# Side-chain swaps in an antibody Fv against a DUF7793 protein

The target is a DUF7793 domain-containing protein from Cytophagales: MIRKQRETDKVKFRLGADKVLYIECAPNTIMTLQDGKESTKIGHELTEGKPHPLLCDLTNVVKMTQECRQHFAGPEHAEIFNKCALIITSPISRIIGNFFLGANKPLKPTKLFTSREAGLKWLKEK

The starting Fv, with VH and VL each numbered sequentially: VH: EVTLKESGPALVKPTQTLTLTCTFSGFSLSTDDIGVGWIRQPPGKALEWLANIWYNDGKRYNPSLKNRLTISKDTSKNQVVLTMTNMDPVDTATYYCARAILVIIDVWGQGTMVTVSS VL: DIQMTQSPSSLSASVGDRVTITCLASEDIVGMLAWYQQKPGKAPKLLIYAASLLQSGVPSRFSGSGSGTDYTLTISSLQPEDFATYYCQQSLNGFMTFGGGTKVEIK

Computed backbone of the complex, before any changes:
């Protein structure tokens, strides 16, 4: 059962009964700083300010600006999650996700996966 | 045209610190997603990655060498500098600098040979 | 540290042959693999990135495949200019490791 969800023209958010915040993008999405800040605000509202496991599916993202990546790696965004699984099934999302981890260095544990199942399993480990 | 050129000493004595400078043109480290890395190759042997620095001052070092390496940039001079401490004859190699777009190393300098001997 | 095991270390083949070079990563690198060509006395040249994407200007006879820990470079019809040493390289999380190289010699 889905407890809470929100949708913008670019991003869908769903807080599951398992307490995982699921995030995925519309096809061919370009994520800017404004999109990143809006996503953090929505994440904060859905989680009522308490850190949750985050499953972020980047498959449909074709570009993420450096300001957006810097925001997601920074302290404001770190308030909404304790672990983040990045799902990278497309070649472009693999490049974006890998660069994000290599160059921006997120403040909380963050890991790349080629399937939602593997990412979800990791999020539920202690 | 994108070019990178390595400069530094051709001969270093054991225990000394090596300083290499990469001077590049045709791109800027102020440009999003751009980085510069260093790779070495001992004569007749495989390539070995040393370090990367990106536009946002993000850095990565080869874990087996990280206590000996420091990478820095001067964006206004189009330069990246690598220092490697406590040089040893096994560090004799050709040292390359190269451009990275995200994590993809796409353009290499010509390399500079560094010999470490007494 | 991720180790890359590249095989074979050398091979001889004739012009027109199909050549296959393999790399095995010590852990899942999620397709973050590149292939380079290096000719004697020259810097390496990027052929393939993200396991299967061909760099601009690289002939279509070069292709890459694989996932997880197992990756392959294929040259579908070897040409005289393909004499070189080939390296794979993983780039997971911005840390990079090269394979040991494969020297391709023409008979």
């Amino acid at each position: 059962m889905i407890r809470k969800q929100r949708e913008t023209d670019k991003v869908k958010f769903r807080l599951g009964a398992d307490k995982v915040l699921y995030i995925e993008c519309a096809p061919n999405t370009i994520m800017t700083l404004q999109d990143g800040k809006e996503s953090t605000k929505i994440g904060h509202e859905l989680t009522e300010g308490k850190p949750h496991p985050l499953l972020c599916d980047l498959t449909n993202v074709v570009k993420m600006t450096q300001e957006c990546r810097q925001h997601f790696a920074g302290p404001e965004h770190a308030e909404i999650f304790n672990k983040c699984a990045l799902i990278i099934t497309s070649p472009i999302s693999r490049i974006i996700g890998n660069f994000f981890l290599g160059a921006n260095k997120p403040l909380k544990p963050t890991k790349l996966f080629t399937s939602r199942e593997a990412g979800l399993k990791w999020l539920k480990e202690k | 045209e994108v070019t990178l050129k390595e400069s530094g000493p051709a001969l270093v004595k054991p225990t000394q610190t090596l300083t290499l400078t990469c001077t590049f043109s045709g791109f800027s480290l102020s440009t999003d997603d751009i980085g510069v890395g260093w790779i070495r190759q001992p004569p007749g042997k495989a390539l070995e990655w040393l370090a990367n620095i990106w536009y946002n001052d993000g850095k990565r070092y080869n874990p087996s060498l990280k206590n000996r390496l420091t990478i820095s940039k001067d964006t206004s001079k189009n330069q990246v500098v690598l220092t490697m401490t406590n040089m040893d004859p096994v560090d004799t190699a050709t040292y390359y600098c190269a451009r990275a777009i995200l994590v993809i190393i796409d353009v290499w300098g010509q390399g500079t040979m560094v010999t470490v001997s007494s | 540290d991720i180790q890359m095991t590249q095989s074979p270390s050398s091979l001889s083949a004739s012009v027109g042959d199909r050549v296959t070079i393999t790399c095995l990563a010590s852990e899942d690198i999620v397709g973050m693999l590149a292939w380079y060509q290096q000719k004697p006395g020259k810097a390496p040249k990027l052929l393939i990135y993200a396991a299967s994407l061909l760099q601009s200007g690289v002939p279509s006879r070069f292709s890459g495949s694989g996932s997880g820990t197992d990756y392959t470079l294929t040259i579908s019809s070897l040409q005289p200019e393909d004499f070189a040493t080939y390296y794979c390289q993983q780039s997971l999380n911005g840390f990079m490791t090269f394979g040991g190289g494969t020297k391709v010699e023409i008979k």

All structures and binding outcomes here are computed predictions, not measurements.

## 1. VH Arg60 to Trp

Swapping VH Arg60 to Trp in CDR-H2 is predicted to weaken binding. A positive charge gives way to a bulky ring, but neither design docks reliably, so contacts cannot explain the result. Arg60 stays.

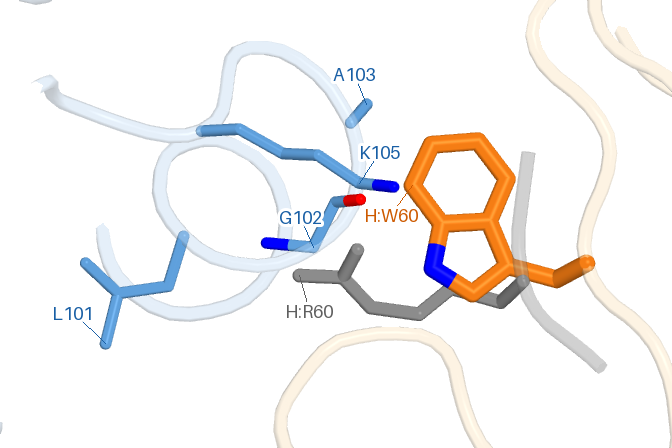
VH Arg60 to Trp (old side chain gray, new orange), with target Leu101, Gly102, Ala103 and Lys105 (blue). In every panel, a dashed line is a polar contact in that particular model; a bond that most other predictions lack is treated as absent in the text.

## 2. VH Tyr55 to Thr

VH Tyr55 to Thr in CDR-H2 leaves predicted affinity about the same. The Fv's placement remains uncertain with the smaller side chain, and Tyr55 is kept.

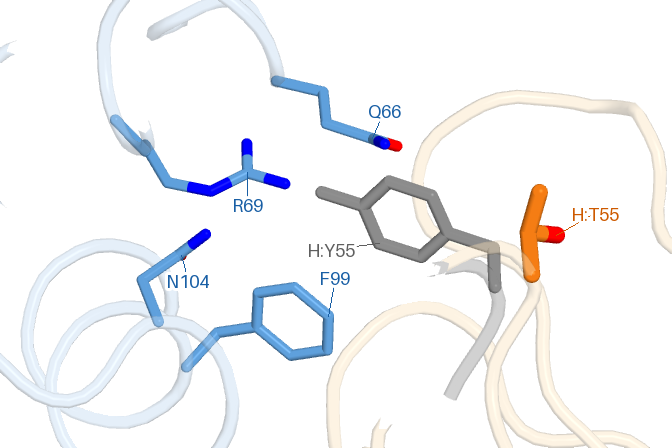
VH Tyr55 to Thr, with target Gln66, Arg69 and Phe99.

## 3. VH Asp32 to Gln

Predicted affinity is lower with VH Asp32 to Gln in CDR-H1. Removing the negative charge yields no dependable complex to interpret, and the swap is dropped.

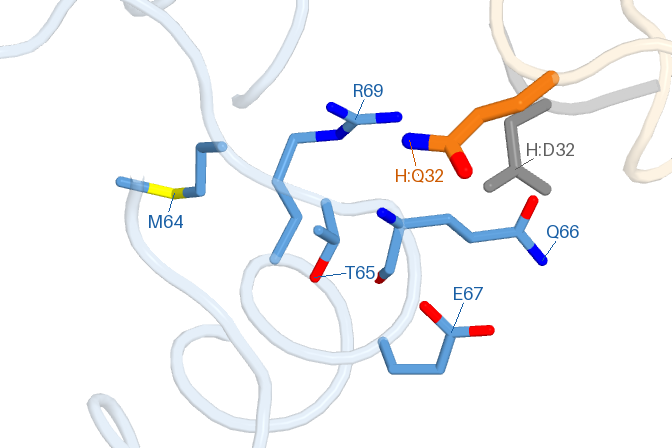
VH Asp32 to Gln, with target Gln66, Glu67 and Arg69.

## 4. VH Asp33 to Tyr and VL Met32 to Tyr

Together, VH Asp33 to Tyr (CDR-H1) and VL Met32 to Tyr (CDR-L1) are predicted to impair binding. The added rings do not settle the Fv on the target, so the starting sequence remains the best design so far.

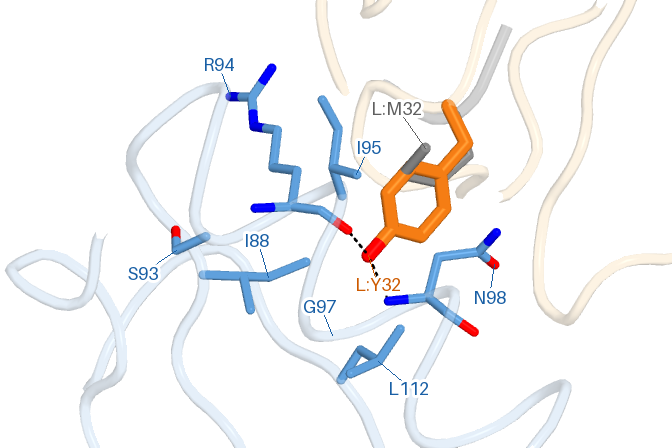
VL Met32 to Tyr, with target Arg94, Ile95 and Asn98.

## 5. VH Ile104 to Leu and VL Ala50 to Ile

Combining VH Ile104 to Leu (CDR-H3) with VL Ala50 to Ile (CDR-L2) is predicted to strengthen binding greatly. A well-defined complex appears, in which VL Ile50 rests against Ile95 on a target helix, while VH Leu104 makes no consistent target contact.

Ile50 may supply hydrophobic reach that alanine lacks, and Leu104 may shape its loop, but their contributions cannot be separated. Both are carried forward.

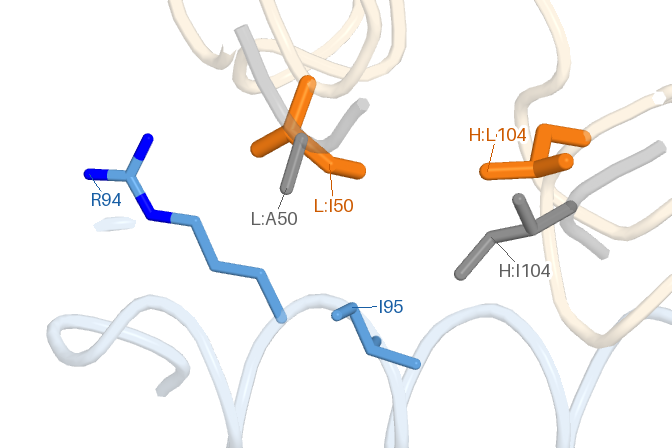
VL Ala50 to Ile and VH Ile104 to Leu, with target Arg94 and Ile95.

## 6. VH Leu102 to Tyr

VH Leu102 to Tyr in CDR-H3 is predicted to improve binding. Both side chains lie against target Ile95 and Phe99, but a broad ring may cover this nonpolar helical patch better. Elsewhere, VH Asp32 gains a hydrogen bond to the backbone of target Gln66. Tyr102 is kept.

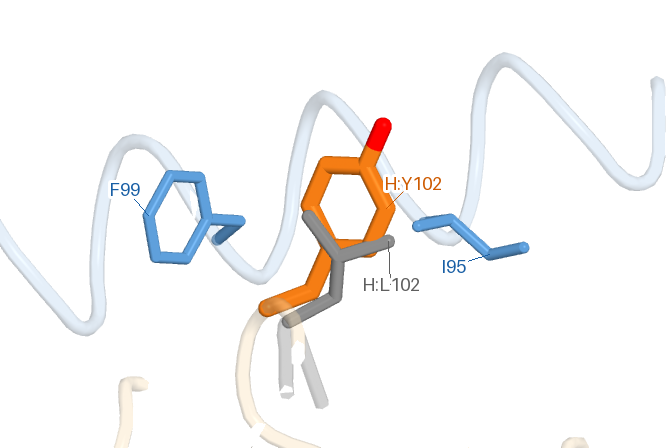
VH Leu102 to Tyr, with target Ile95 and Phe99.

## 7. VL Val30 to Trp

With VL Val30 to Trp in CDR-L1, predicted affinity is far lower. Valine nestles against target Ile88, Leu112 and Thr114, whereas the mutant no longer docks reliably. Tryptophan is probably too large for the space, and Val30 stays.

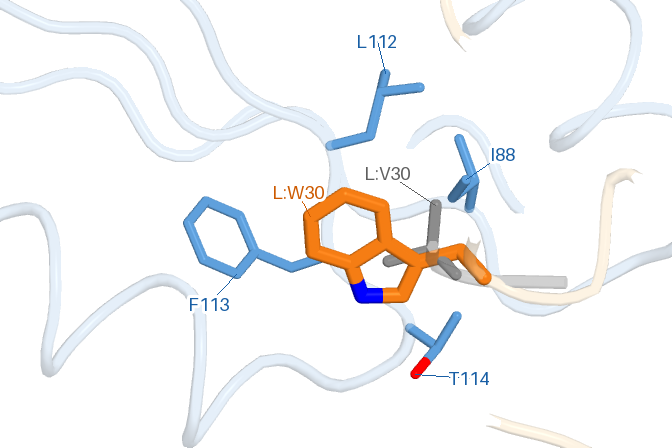
VL Val30 to Trp, with target Ile88, Leu112 and Thr114.

## 8. VH Val103 to Met

Changing VH Val103 to Met in CDR-H3 is predicted to stabilize the complex greatly. Valine reaches only target Phe99, while methionine also meets Asn98 and Gly102. Its long, flexible side chain plausibly fills the room that glycine leaves on the helix surface. Although VH Trp54 loses contact with target Gly102, this mutant becomes the best design so far.

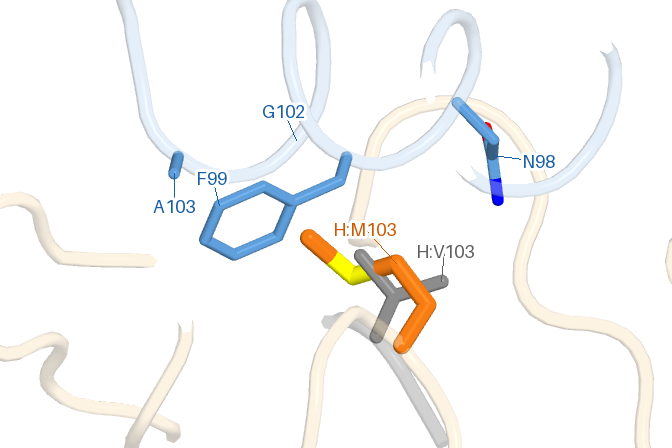
VH Val103 to Met, with target Asn98, Phe99, Gly102 and Ala103.

## 9. VL Met32 to Glu

VL Met32 to Glu in CDR-L1 makes little difference to predicted binding. Glutamate preserves the packing against target Arg94 and Asn98 and adds a hydrogen bond to Asn98. The cost of stripping water from a carboxylate may cancel that gain. Met32 is retained.

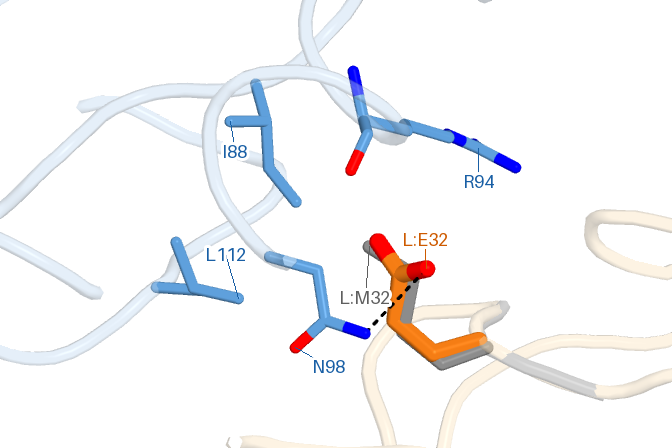
VL Met32 to Glu, with target Arg94 and Asn98.

## 10. VH Tyr102 to Glu

Swapping VH Tyr102 to Glu in CDR-H3 is predicted to weaken binding. Glutamate still touches target Ile95 and Phe99, so the likely fault is chemical: a charged group makes a poor partner for hydrophobic side chains. Tyr102 stays.

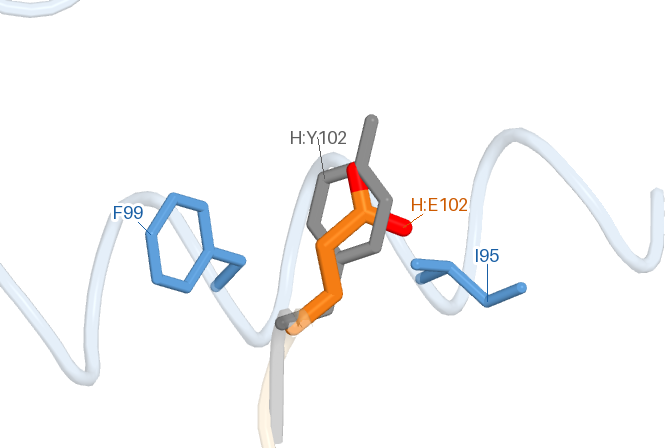
VH Tyr102 to Glu, with target Ile95 and Phe99.

## 11. VL Gly94 to Ala

VL Gly94 to Ala in CDR-L3 is predicted to destabilize the complex. Glycine only grazes target Asn98 and Gly102. Alanine presses against Gly102, and VH Arg60 loses its hydrogen bond to the backbone of target Leu101. The added methyl may crowd a close approach to the helix, and the swap is discarded.

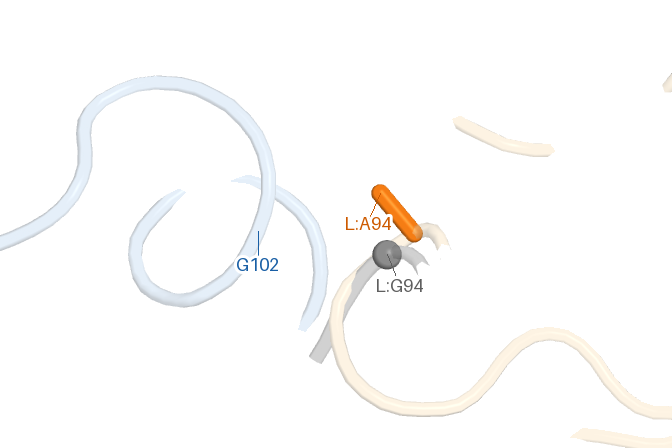
VL Gly94 to Ala, with target Gly102.

## 12. VH Tyr102 to Asn and VL Tyr49 to Phe

With VH Tyr102 to Asn (CDR-H3) and VL Tyr49 to Phe (framework), predicted affinity is lower. The small, polar asparagine holds on to target Ile95 but loses Phe99, while neither residue at VL 49 touches the target consistently. Lost packing is the likelier cause, though the swaps are not tested separately. Neither is kept.

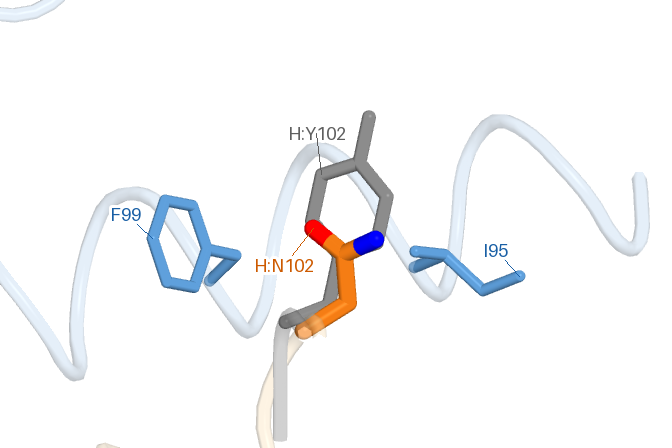
VH Tyr102 to Asn, with target Ile95 and Phe99.

## 13. VH Asp33 to Leu

After VH Asp33 to Leu in CDR-H1, predicted affinity is essentially unchanged. Either side chain sits against target Phe99. VH Tyr102 picks up target Ile96 as VH Met103 lets go of target Asn98, shifts that may offset each other. Asp33 remains.

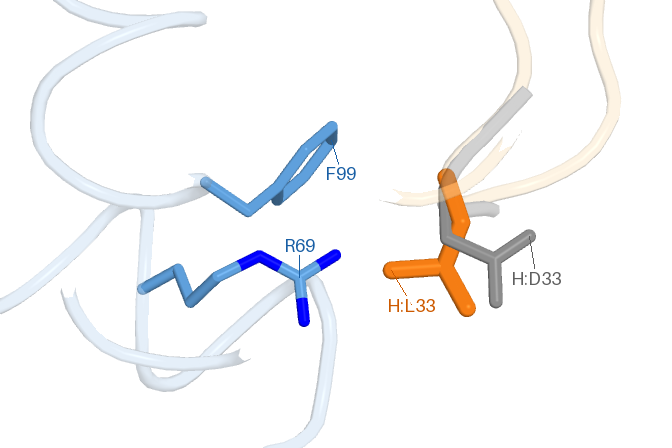
VH Asp33 to Leu, with target Arg69 and Phe99.

## 14. VH Asp32 to His and VL Asn93 to Leu

Pairing VH Asp32 to His (CDR-H1) with VL Asn93 to Leu (CDR-L3) is predicted to impair binding severely. Histidine still touches target Gln66 but forfeits aspartate's salt bridge to target Arg69. Leucine, like asparagine, meets target Leu101 and hydrogen-bonds through its backbone to target Asn98. VH Met103, however, loses contact with Asn98.

The broken salt bridge is a plausible cause, but neither swap can be blamed alone. Both are dropped.

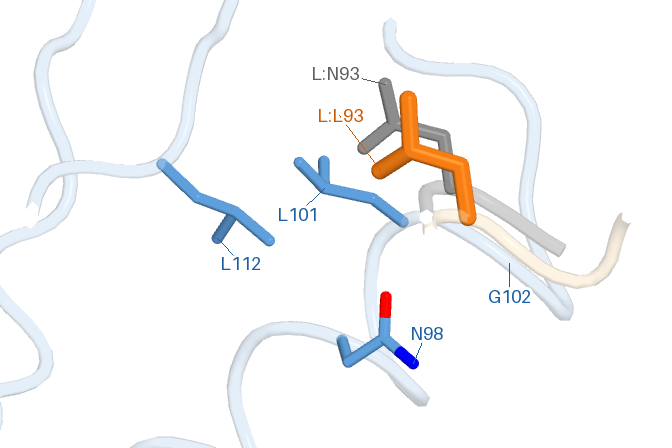
VL Asn93 to Leu, with target Asn98 and Leu101.

## 15. VL Asn93 to Gly

VL Asn93 to Gly in CDR-L3 is predicted to strengthen binding. Its backbone hydrogen bond to target Asn98 survives, but its packing against target Leu101 disappears, as does VH Arg60's hydrogen bond to the Leu101 backbone. These losses do not explain the gain; perhaps glycine lets the loop relax. This mutant becomes the best design so far.

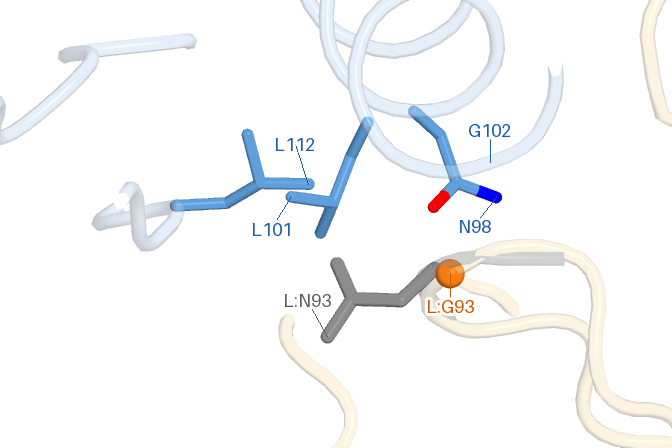
VL Asn93 to Gly, with target Asn98 and Leu101.

## 16. VL Ser91 to Gln

Changing VL Ser91 to Gln in CDR-L3 leaves predicted binding much as it is. The backbone still hydrogen-bonds to target Asn98, but serine's side-chain bond to that residue goes, along with VH Arg60's packing against target Lys105. The serine hydroxyl therefore seems dispensable, though the swap is not adopted.

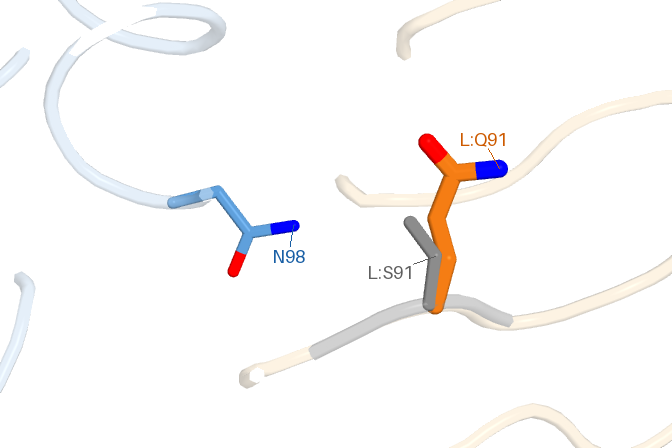
VL Ser91 to Gln, with target Asn98.

## 17. VH Trp54 to Ile

VH Trp54 to Ile in CDR-H2 is predicted to destabilize the complex greatly. Tryptophan spans target Phe99 and Ala103, whereas isoleucine reaches only Ala103, and VH Met103 loses target Asn98. The salt bridge to target Arg69 passes from VH Asp33 to VH Asp32, which escapes the like charge of target Glu67, and VL Val30 gains target Ile88. These adjustments apparently cannot make up for the missing ring, and Trp54 stays.

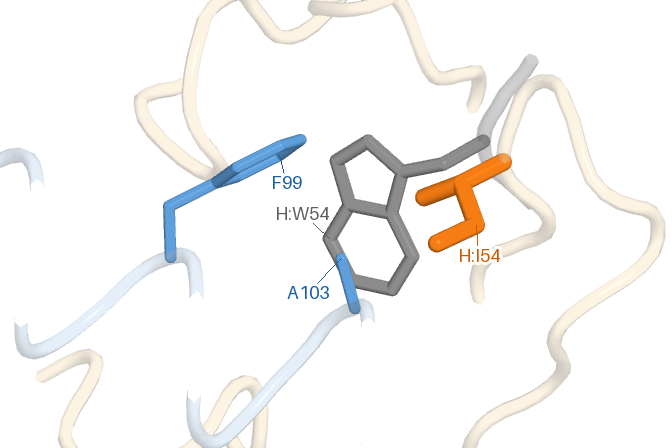
VH Trp54 to Ile, with target Phe99 and Ala103.

## The final design

Mutant 15 is the best overall, with far higher predicted affinity than the start. It carries VH Leu102 to Tyr, Val103 to Met and Ile104 to Leu, plus VL Ala50 to Ile and Asn93 to Gly.

Its sequence: VH: EVTLKESGPALVKPTQTLTLTCTFSGFSLSTDDIGVGWIRQPPGKALEWLANIWYNDGKRYNPSLKNRLTISKDTSKNQVVLTMTNMDPVDTATYYCARAIYMLIDVWGQGTMVTVSS VL: DIQMTQSPSSLSASVGDRVTITCLASEDIVGMLAWYQQKPGKAPKLLIYIASLLQSGVPSRFSGSGSGTDYTLTISSLQPEDFATYYCQQSLGGFMTFGGGTKVEIK

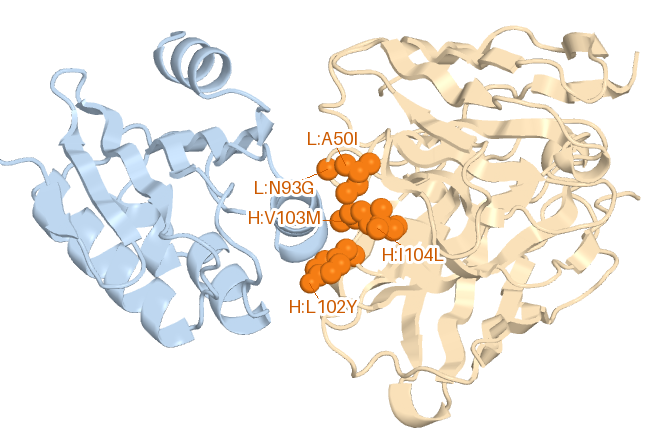
The final complex, with the target pale blue, the binder pale orange and side chains that differ from the start as orange spheres.

## What this target wants from a binder

The predictions favor hydrophobic coverage of the target's helical surface from Ile95 to Ala103, centered on Phe99. That means aromatic rings at VH 54 and 102, a long, flexible methionine at VH 103, and probably isoleucine at VL 50. VL 91 and 93 hold target Asn98 through their backbones, and glycine is preferred at VL 93 and 94.

At the polar edge of the final model, VH Tyr55 hydrogen-bonds to target Gln66 and Arg69, and VH Asp33 pairs with Arg69, although leucine is tolerated in its place. VH Asp32 appears worth keeping, as does VH Arg60, which bonds to the backbone of target Gly102.

The predictions disfavor great bulk at VL 30, negative charge at VH 102 and loss of the ring at VH 54. An added contact is not enough by itself: the extra hydrogen bond at VL 32 brings no predicted gain, and the extra packing at VL 94 comes with a predicted loss.